Engineer: A glutamate juts from a helix in the middle of this site, with an isoleucine one turn along. The target is the B5 domain of the phenylalanine--tRNA ligase beta subunit from Thermobifida fusca, and the binder is a nanobody, numbered sequentially along its chain.

Target: VPREPIVVRAGHAGRVAGVDYPVETEIARLRQVGCEVVQEGDTLKVTPPSWRPDLTDPNDLAEEVIRNEGYENIPA

Starting nanobody: QVQLQESGGGLVQPGGSLRLSCAASGFTISTYFLRWYRQAPGEEREFVAFIGLRASLTNYADSVKGRFTISRDNGKNTLYLQMNSLKPEDTAVYFCVAVDRYSDESWGQGTQVTVSS

Predicted starting complex, target first:
């Protein structure tokens, strides 16, 4: 069954974590977990892989980015 | 309307413990990232702790690691901060923060914690 893309604002994961992740980093980490990612302006269209039915919401995606990128730059 | 209300602050001696609660209303916290911040007089707000959607994703400021524990109870729509081995430098107003799917932050009004002998 085809997965519909999840639409998120570019930079959402960094905003959530309070860390300035470049959008390129956000995209790379989503692709690293198996997602297809297309950037359209200031939004990302993210299609999770079939083996990740748990990824359904922008915050699910943000959690994956944060888990894989880490917290080395704790916000002030 | 999204609202957060902290409670559990107070005066405690060094070495003591407090448990802060942050009750959410107007939304359910299950899809929100949650944080604790604190601010001492004349200082900038300082990150204390973060908890992700799943309880296993947590992070703490170095100054509180091993002493503070963040937790969430989605069934009670409440965020907690267990603070043990309190020190005078932990004196601050503590704020809870919720971050939604659109990157919007909602802040509580704060609860005062004072650690003094």
């Amino acid at each position: 069954v085809p997965r519909e893309p999840i639409v998120v604002r570019a930079g959402h994961a960094g905003r959530v974590a309070g860390v300035d992740y470049p959008v390129e980093t956000e995209i790379a980490r989503l692709r690293q977990v198996g997602c297809e990612v297309v950037q359209e302006g200031d939004t990302l269209k993210v299609t999770p892989p079939s083996w990740r039915p748990d990824l359904t919401d922008p915050n699910d995606l943000a959690e994956e980015v944060i888990r894989n990128e880490g917290y080395e730059n704790i916000p002030a | 309307q999204v609202q957060l209300q902290e409670s559990g602050g107070g005066l405690v001696q060094p070495g003591g413990s407090l448990r802060l609660s942050c009750a959410a209303s107007g939304f359910t916290i299950s899809t929100y990232f949650l944080r604790w911040y604190r601010q001492a007089p004349g200082e900038e707000r300082e990150f204390v702790a973060f908890i992700g959607l799943r309880a296993s994703l947590t992070n703490y400021a170095d100054s509180v690691k091993g002493r503070f524990t963040i937790s969430r109870d989605n069934g009670k729509n409440t965020l907690y901060l267990q603070m043990n081995s309190l020190k005078p430098e932990d004196t601050a107003v503590y704020f809870c923060v919720a971050v939604d799917r659109y990157s919007d932050e909602s802040w509580g009004q704060g609860t005062q914690v004072t650690v003094s002998s």

Analyst: That glutamate is the target's E63. The binder's F33 lies against it and the target's V16 and I66, while CDR3 reaches toward the target's H12, R15 and D57. Every structure and outcome here comes from prediction, not measurement.

Engineer: What happens with G52N in CDR2 and S103H in CDR3?

Analyst: The pair underperforms in silico. Binder G52 only grazed target E63, while S103 hydrogen-bonded to target H12 and leaned on R15. The new design has no reliable placement, so neither change can be singled out.

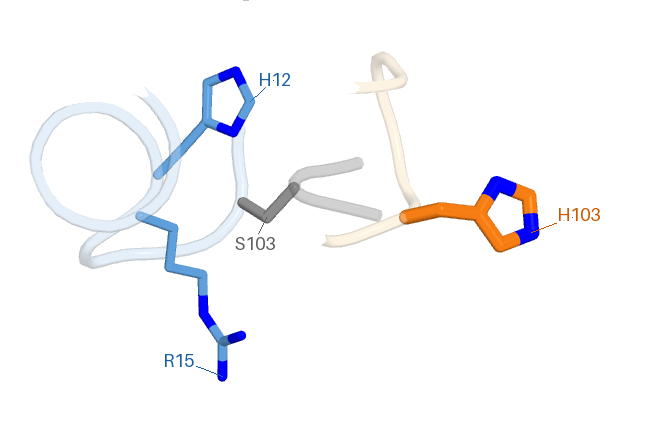
S103H near target H12 and R15, overlaid on the earlier pose, with the old side chain gray, the new orange and target residues blue. Only one of the repeated predictions is pictured each time, with dashes for its possible hydrogen bonds; some don't hold up in repeat predictions, and the text doesn't count them.

Engineer: And S103E alone?

Analyst: It is computed to be favorable and becomes the running best. Glutamate keeps the hydrogen bond to target H12 and adds salt bridges to R9 and R15. Its negative charge probably suits these arginines better than a neutral hydroxyl does.

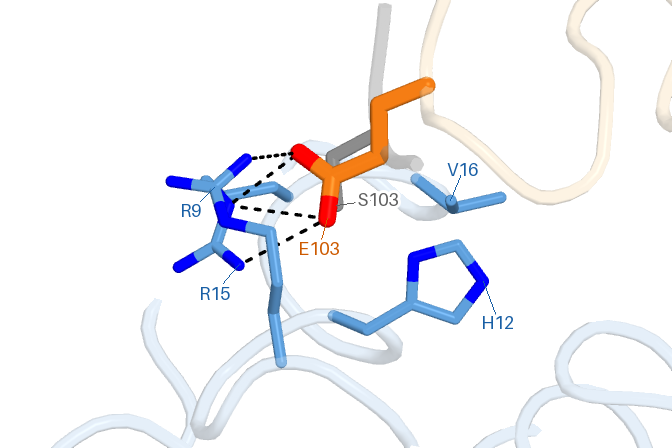
S103E with target R9, H12, R15 and V16.

Engineer: Suppose we add L53I in CDR2 and E103R.

Analyst: That underperforms badly in silico, with no dependable pose. Binder L53 rested against target N59, D60 and E63. Arginine at 103 would face the arginines that glutamate paired with, so repulsion is plausible, though L53I may contribute.

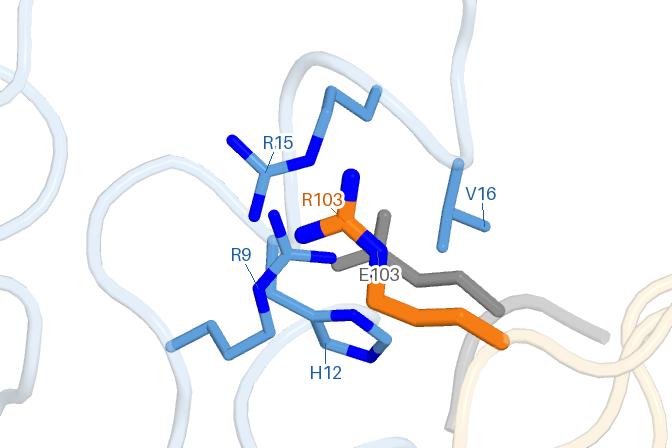
E103R overlaid on the earlier pose, with target R9, H12, R15 and V16.

Engineer: What about V99P in CDR3?

Analyst: It is computed to be strongly unfavorable, leaving the pose uncertain. Valine only brushed target V16 and N59, which hardly explains the drop. Proline restricts the backbone and lacks an amide hydrogen, so it may distort the loop.

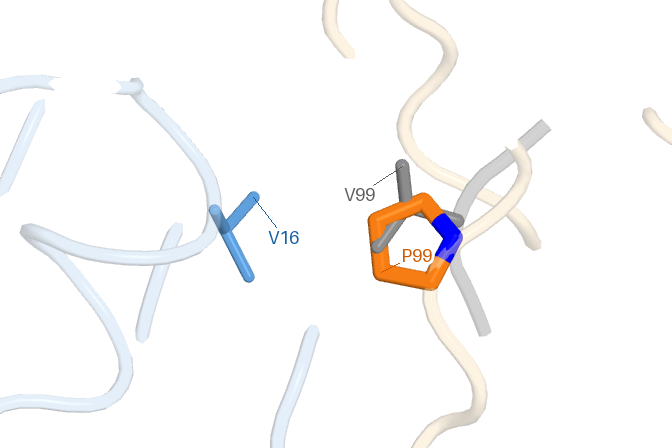
V99P beside target V16.

Engineer: How do R35K in CDR1 and L57I in CDR2 fare?

Analyst: Together they outperform the running best in silico and are carried forward. Binder R35 hydrogen-bonded to the backbone of target R15 and V16; lysine keeps only the V16 bond. Isoleucine covers target E63, I66 and R67, as leucine did. These contacts don't explain the gain.

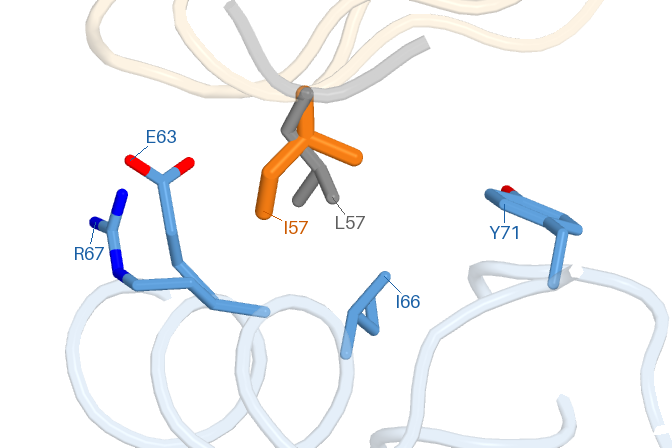
L57I with target E63, I66, R67 and Y71.

Engineer: Take F33G in CDR1 with F50P in CDR2.

Analyst: The computed effect is severely unfavorable. Binder F33 spanned target V16, N59, A62, E63 and I66, and F50 met V16 and Y71. No trustworthy pose remains. Removing both rings probably strips out the hydrophobic center of the interface, and glycine and proline could also disturb the fold.

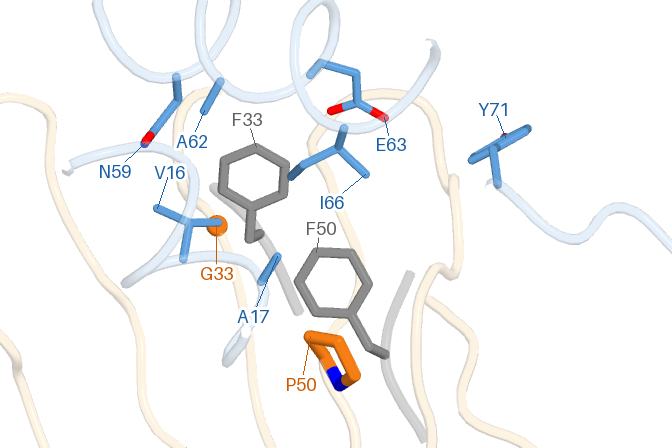
F33G and F50P with target V16, A17, N59, A62, E63, I66 and Y71.

Engineer: What does R54Y do in CDR2?

Analyst: It comes out level in silico, so the running best stands. Arginine formed salt bridges with target D60, E63 and E64, but sat near the like-charged R67. Tyrosine merely skims D60 and E63, while binder S56 gains a hydrogen bond to E63. Those salt bridges appear dispensable.

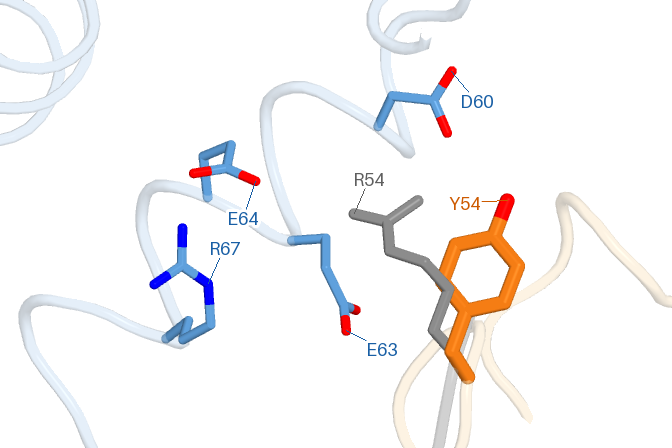
R54Y with target D60, E63, E64 and R67.

Engineer: And L53V and I57L in CDR2, plus Y102E in CDR3?

Analyst: This design is computed to be unfavorable. The shorter valine keeps target E63 but loses N59 and D60, while leucine adds contact with Y71. Binder E102 gains a backbone hydrogen bond to target R9, but E103 loses its salt bridge there. Binder R54 also trades target E63 and E64 for D54. The cause could lie in either loop.

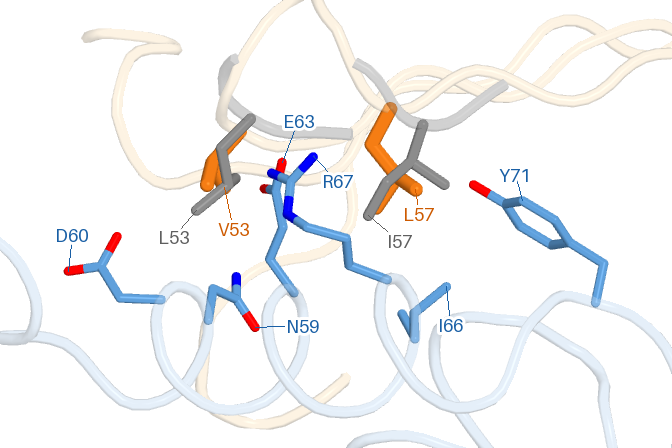
I57L and L53V with target N59, D60, E63, I66, R67 and Y71.

Engineer: Does Y32K in CDR1 matter?

Analyst: It is computed to be about neutral and isn't kept. Tyrosine and lysine alike make only glancing contact with target N59, so this side chain seems peripheral.

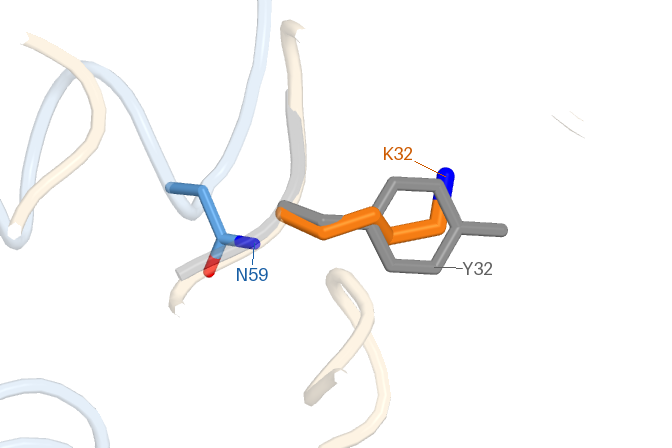
Y32K beside target N59.

Engineer: How about R54S and A55P in CDR2, with E103S?

Analyst: The combination underperforms in silico. Binder S54 retains just a backbone hydrogen bond to target E63, and neither residue at 55 holds a lasting contact. S103 hydrogen-bonds to target H12 and R15 but cannot form salt bridges. Since S103E helped alone, reversing it likely accounts for some of the loss.

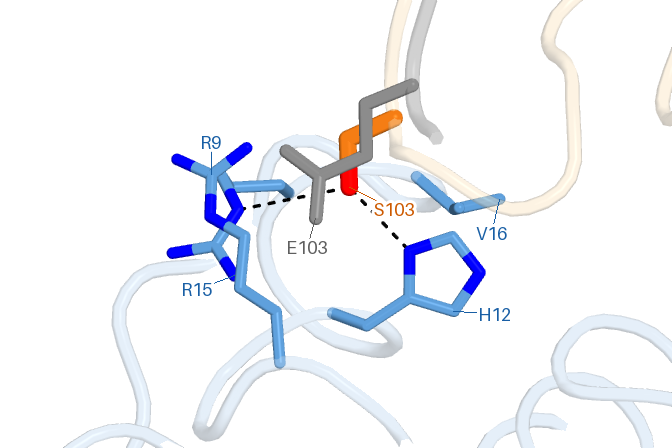
E103S with target R9, H12, R15 and V16.

Engineer: What comes of R54N with V99Y?

Analyst: It underperforms by a wide margin in silico. Asparagine gives up the salt bridges and scarcely reaches target E63. Binder V99, modelled here with a backbone hydrogen bond to target N59, becomes a tyrosine that meets V16 instead. R54Y shed those bridges without penalty, so bulk at 99 is the likelier cause, though it isn't isolated.

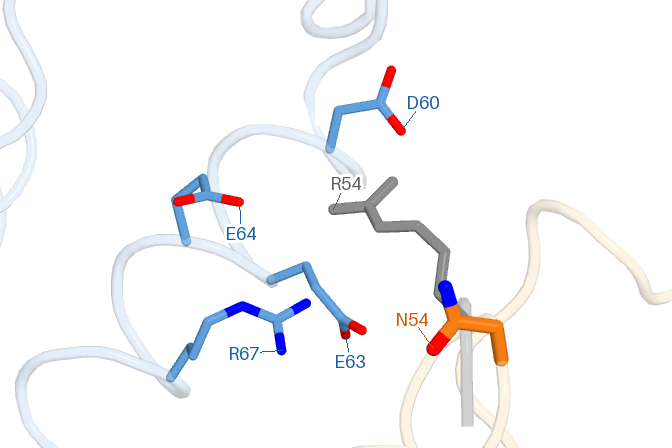
R54N with target D60, E63, E64 and R67.

Engineer: And I57K by itself?

Analyst: That is computed to be unfavorable. Isoleucine lay across target E63, I66 and R67, whereas lysine touches only I66. Nearby, binder F50 gains I66 and S56 bonds to E63, while R54 loses its bridges to E63 and E64. A flexible, charged chain probably covers this patch less well, especially beside the positive R67.

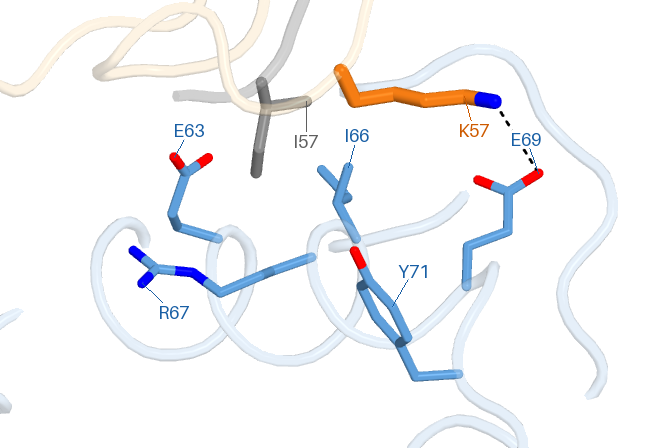
I57K with target E63, I66, R67, E69 and Y71.

Engineer: Consider T31N in CDR1 together with R54Y and A55G.

Analyst: This design outperforms in silico and becomes the running best. Binder N31 keeps threonine's backbone hydrogen bond to target N59 and adds a hydrogen bond to D57. Y54 rests on target E63 without arginine's salt bridges, and position 55 still has no stable contact. R54Y alone was neutral, so the new bond or glycine's flexibility may help, perhaps in concert with it.

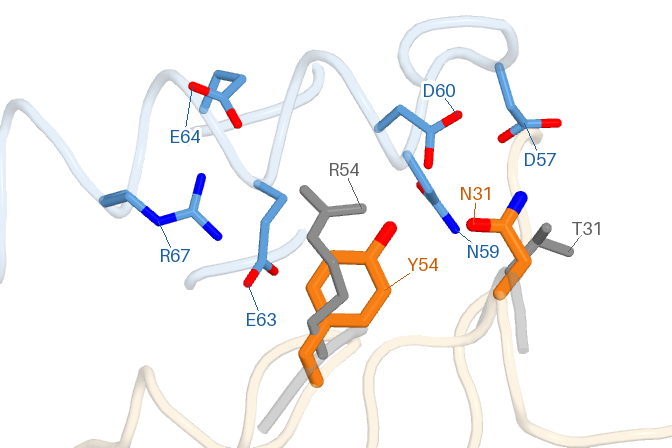
R54Y and T31N with target D57, N59, D60, E63, E64 and R67.

Engineer: What about I57N with R101H in CDR3?

Analyst: The pair is computed to be heavily unfavorable. Binder N57 hydrogen-bonds to target E63 and still touches I66 and R67, but binder F50 and N59 lose target Y71. H101 stays against target D57 and P58, with a hydrogen bond replacing arginine's salt bridge to D57. The new bonds apparently cannot repay the lost charge pair and hydrophobic cover.

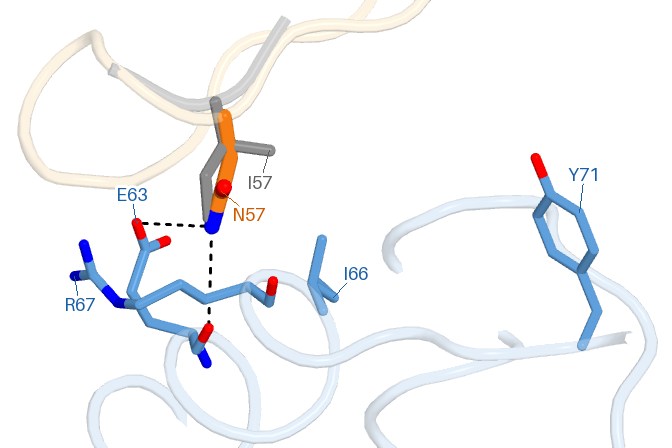
I57N with target E63, I66, R67 and Y71.

Engineer: And Y54K, S56E and N59R, all in CDR2?

Analyst: They roughly tie with the running best in silico and aren't kept. Lysine has less contact with target E63 than tyrosine had. Binder E56 forms a salt bridge with target R67 but sits near the like-charged E63. Binder R59 leaves target Y71 for I74 and the A17 backbone, and F50 loses Y71 too. Gains and losses may cancel.

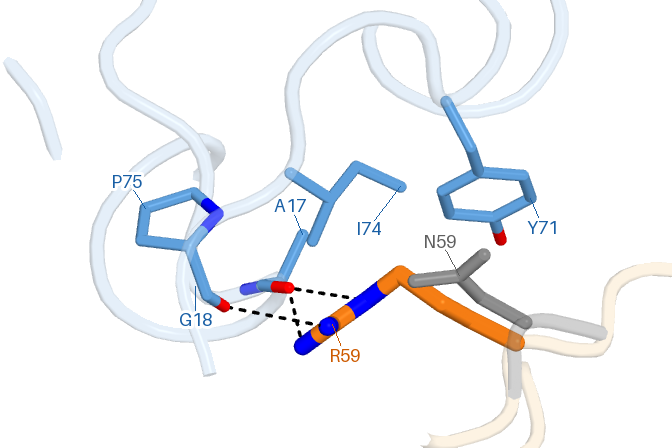
N59R with target A17, G18, Y71, I74 and P75.

Engineer: How does a design with N31T, Y54S and E103S compare?

Analyst: It underperforms in silico. Binder T31 loses the hydrogen bond to target D57, S54 hardly meets E63, and S103 keeps hydrogen bonds but no salt bridges. The share of each is unclear, though the result again fits a preference for glutamate at 103.

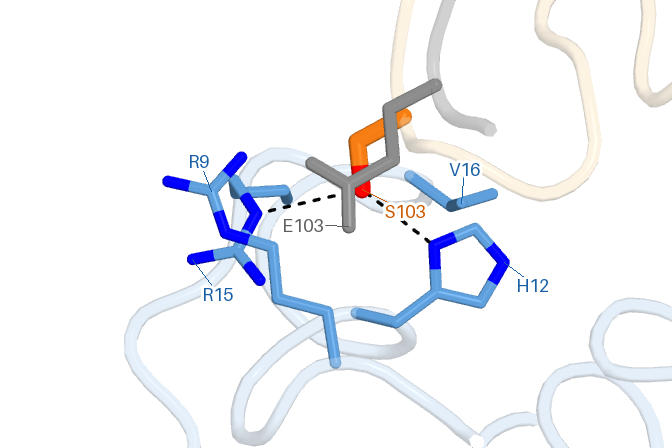
E103S among target R9, H12, R15 and V16.

Engineer: Which design is best overall?

Analyst: The one carrying T31N, R35K, R54Y, A55G, L57I and S103E. It far outperforms the start in silico, with a confidently predicted interface.

Final nanobody: QVQLQESGGGLVQPGGSLRLSCAASGFTISNYFLKWYRQAPGEEREFVAFIGLYGSITNYADSVKGRFTISRDNGKNTLYLQMNSLKPEDTAVYFCVAVDRYEDESWGQGTQVTVSS

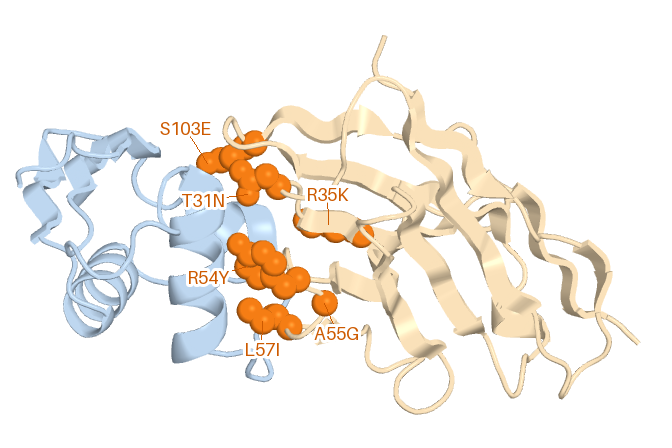
The final complex, target pale blue and binder pale orange, with side chains that differ from the start as orange spheres.

Engineer: So what does this target want from a binder?

Analyst: The predictions most clearly favor glutamate at binder position 103, facing target R9, H12 and R15, and a branched hydrophobic residue at 57, over target E63, I66 and R67. Valine at 99 is also worth keeping.

On evidence from combined changes, they favor aromatic rings at binder 33 and 50 over the patch around target V16, leucine at 53 against target N59 and E63, and R101 and N31 meeting target D57. Binder K35 retains a backbone contact with target V16. Positions 32 and 54 appear more tolerant, and 54 needs no positive charge despite the nearby acids.

They argue against proline and probably bulk at binder 99, lysine and probably asparagine at 57, serine or a positive charge at 103, and removing the central aromatic pair.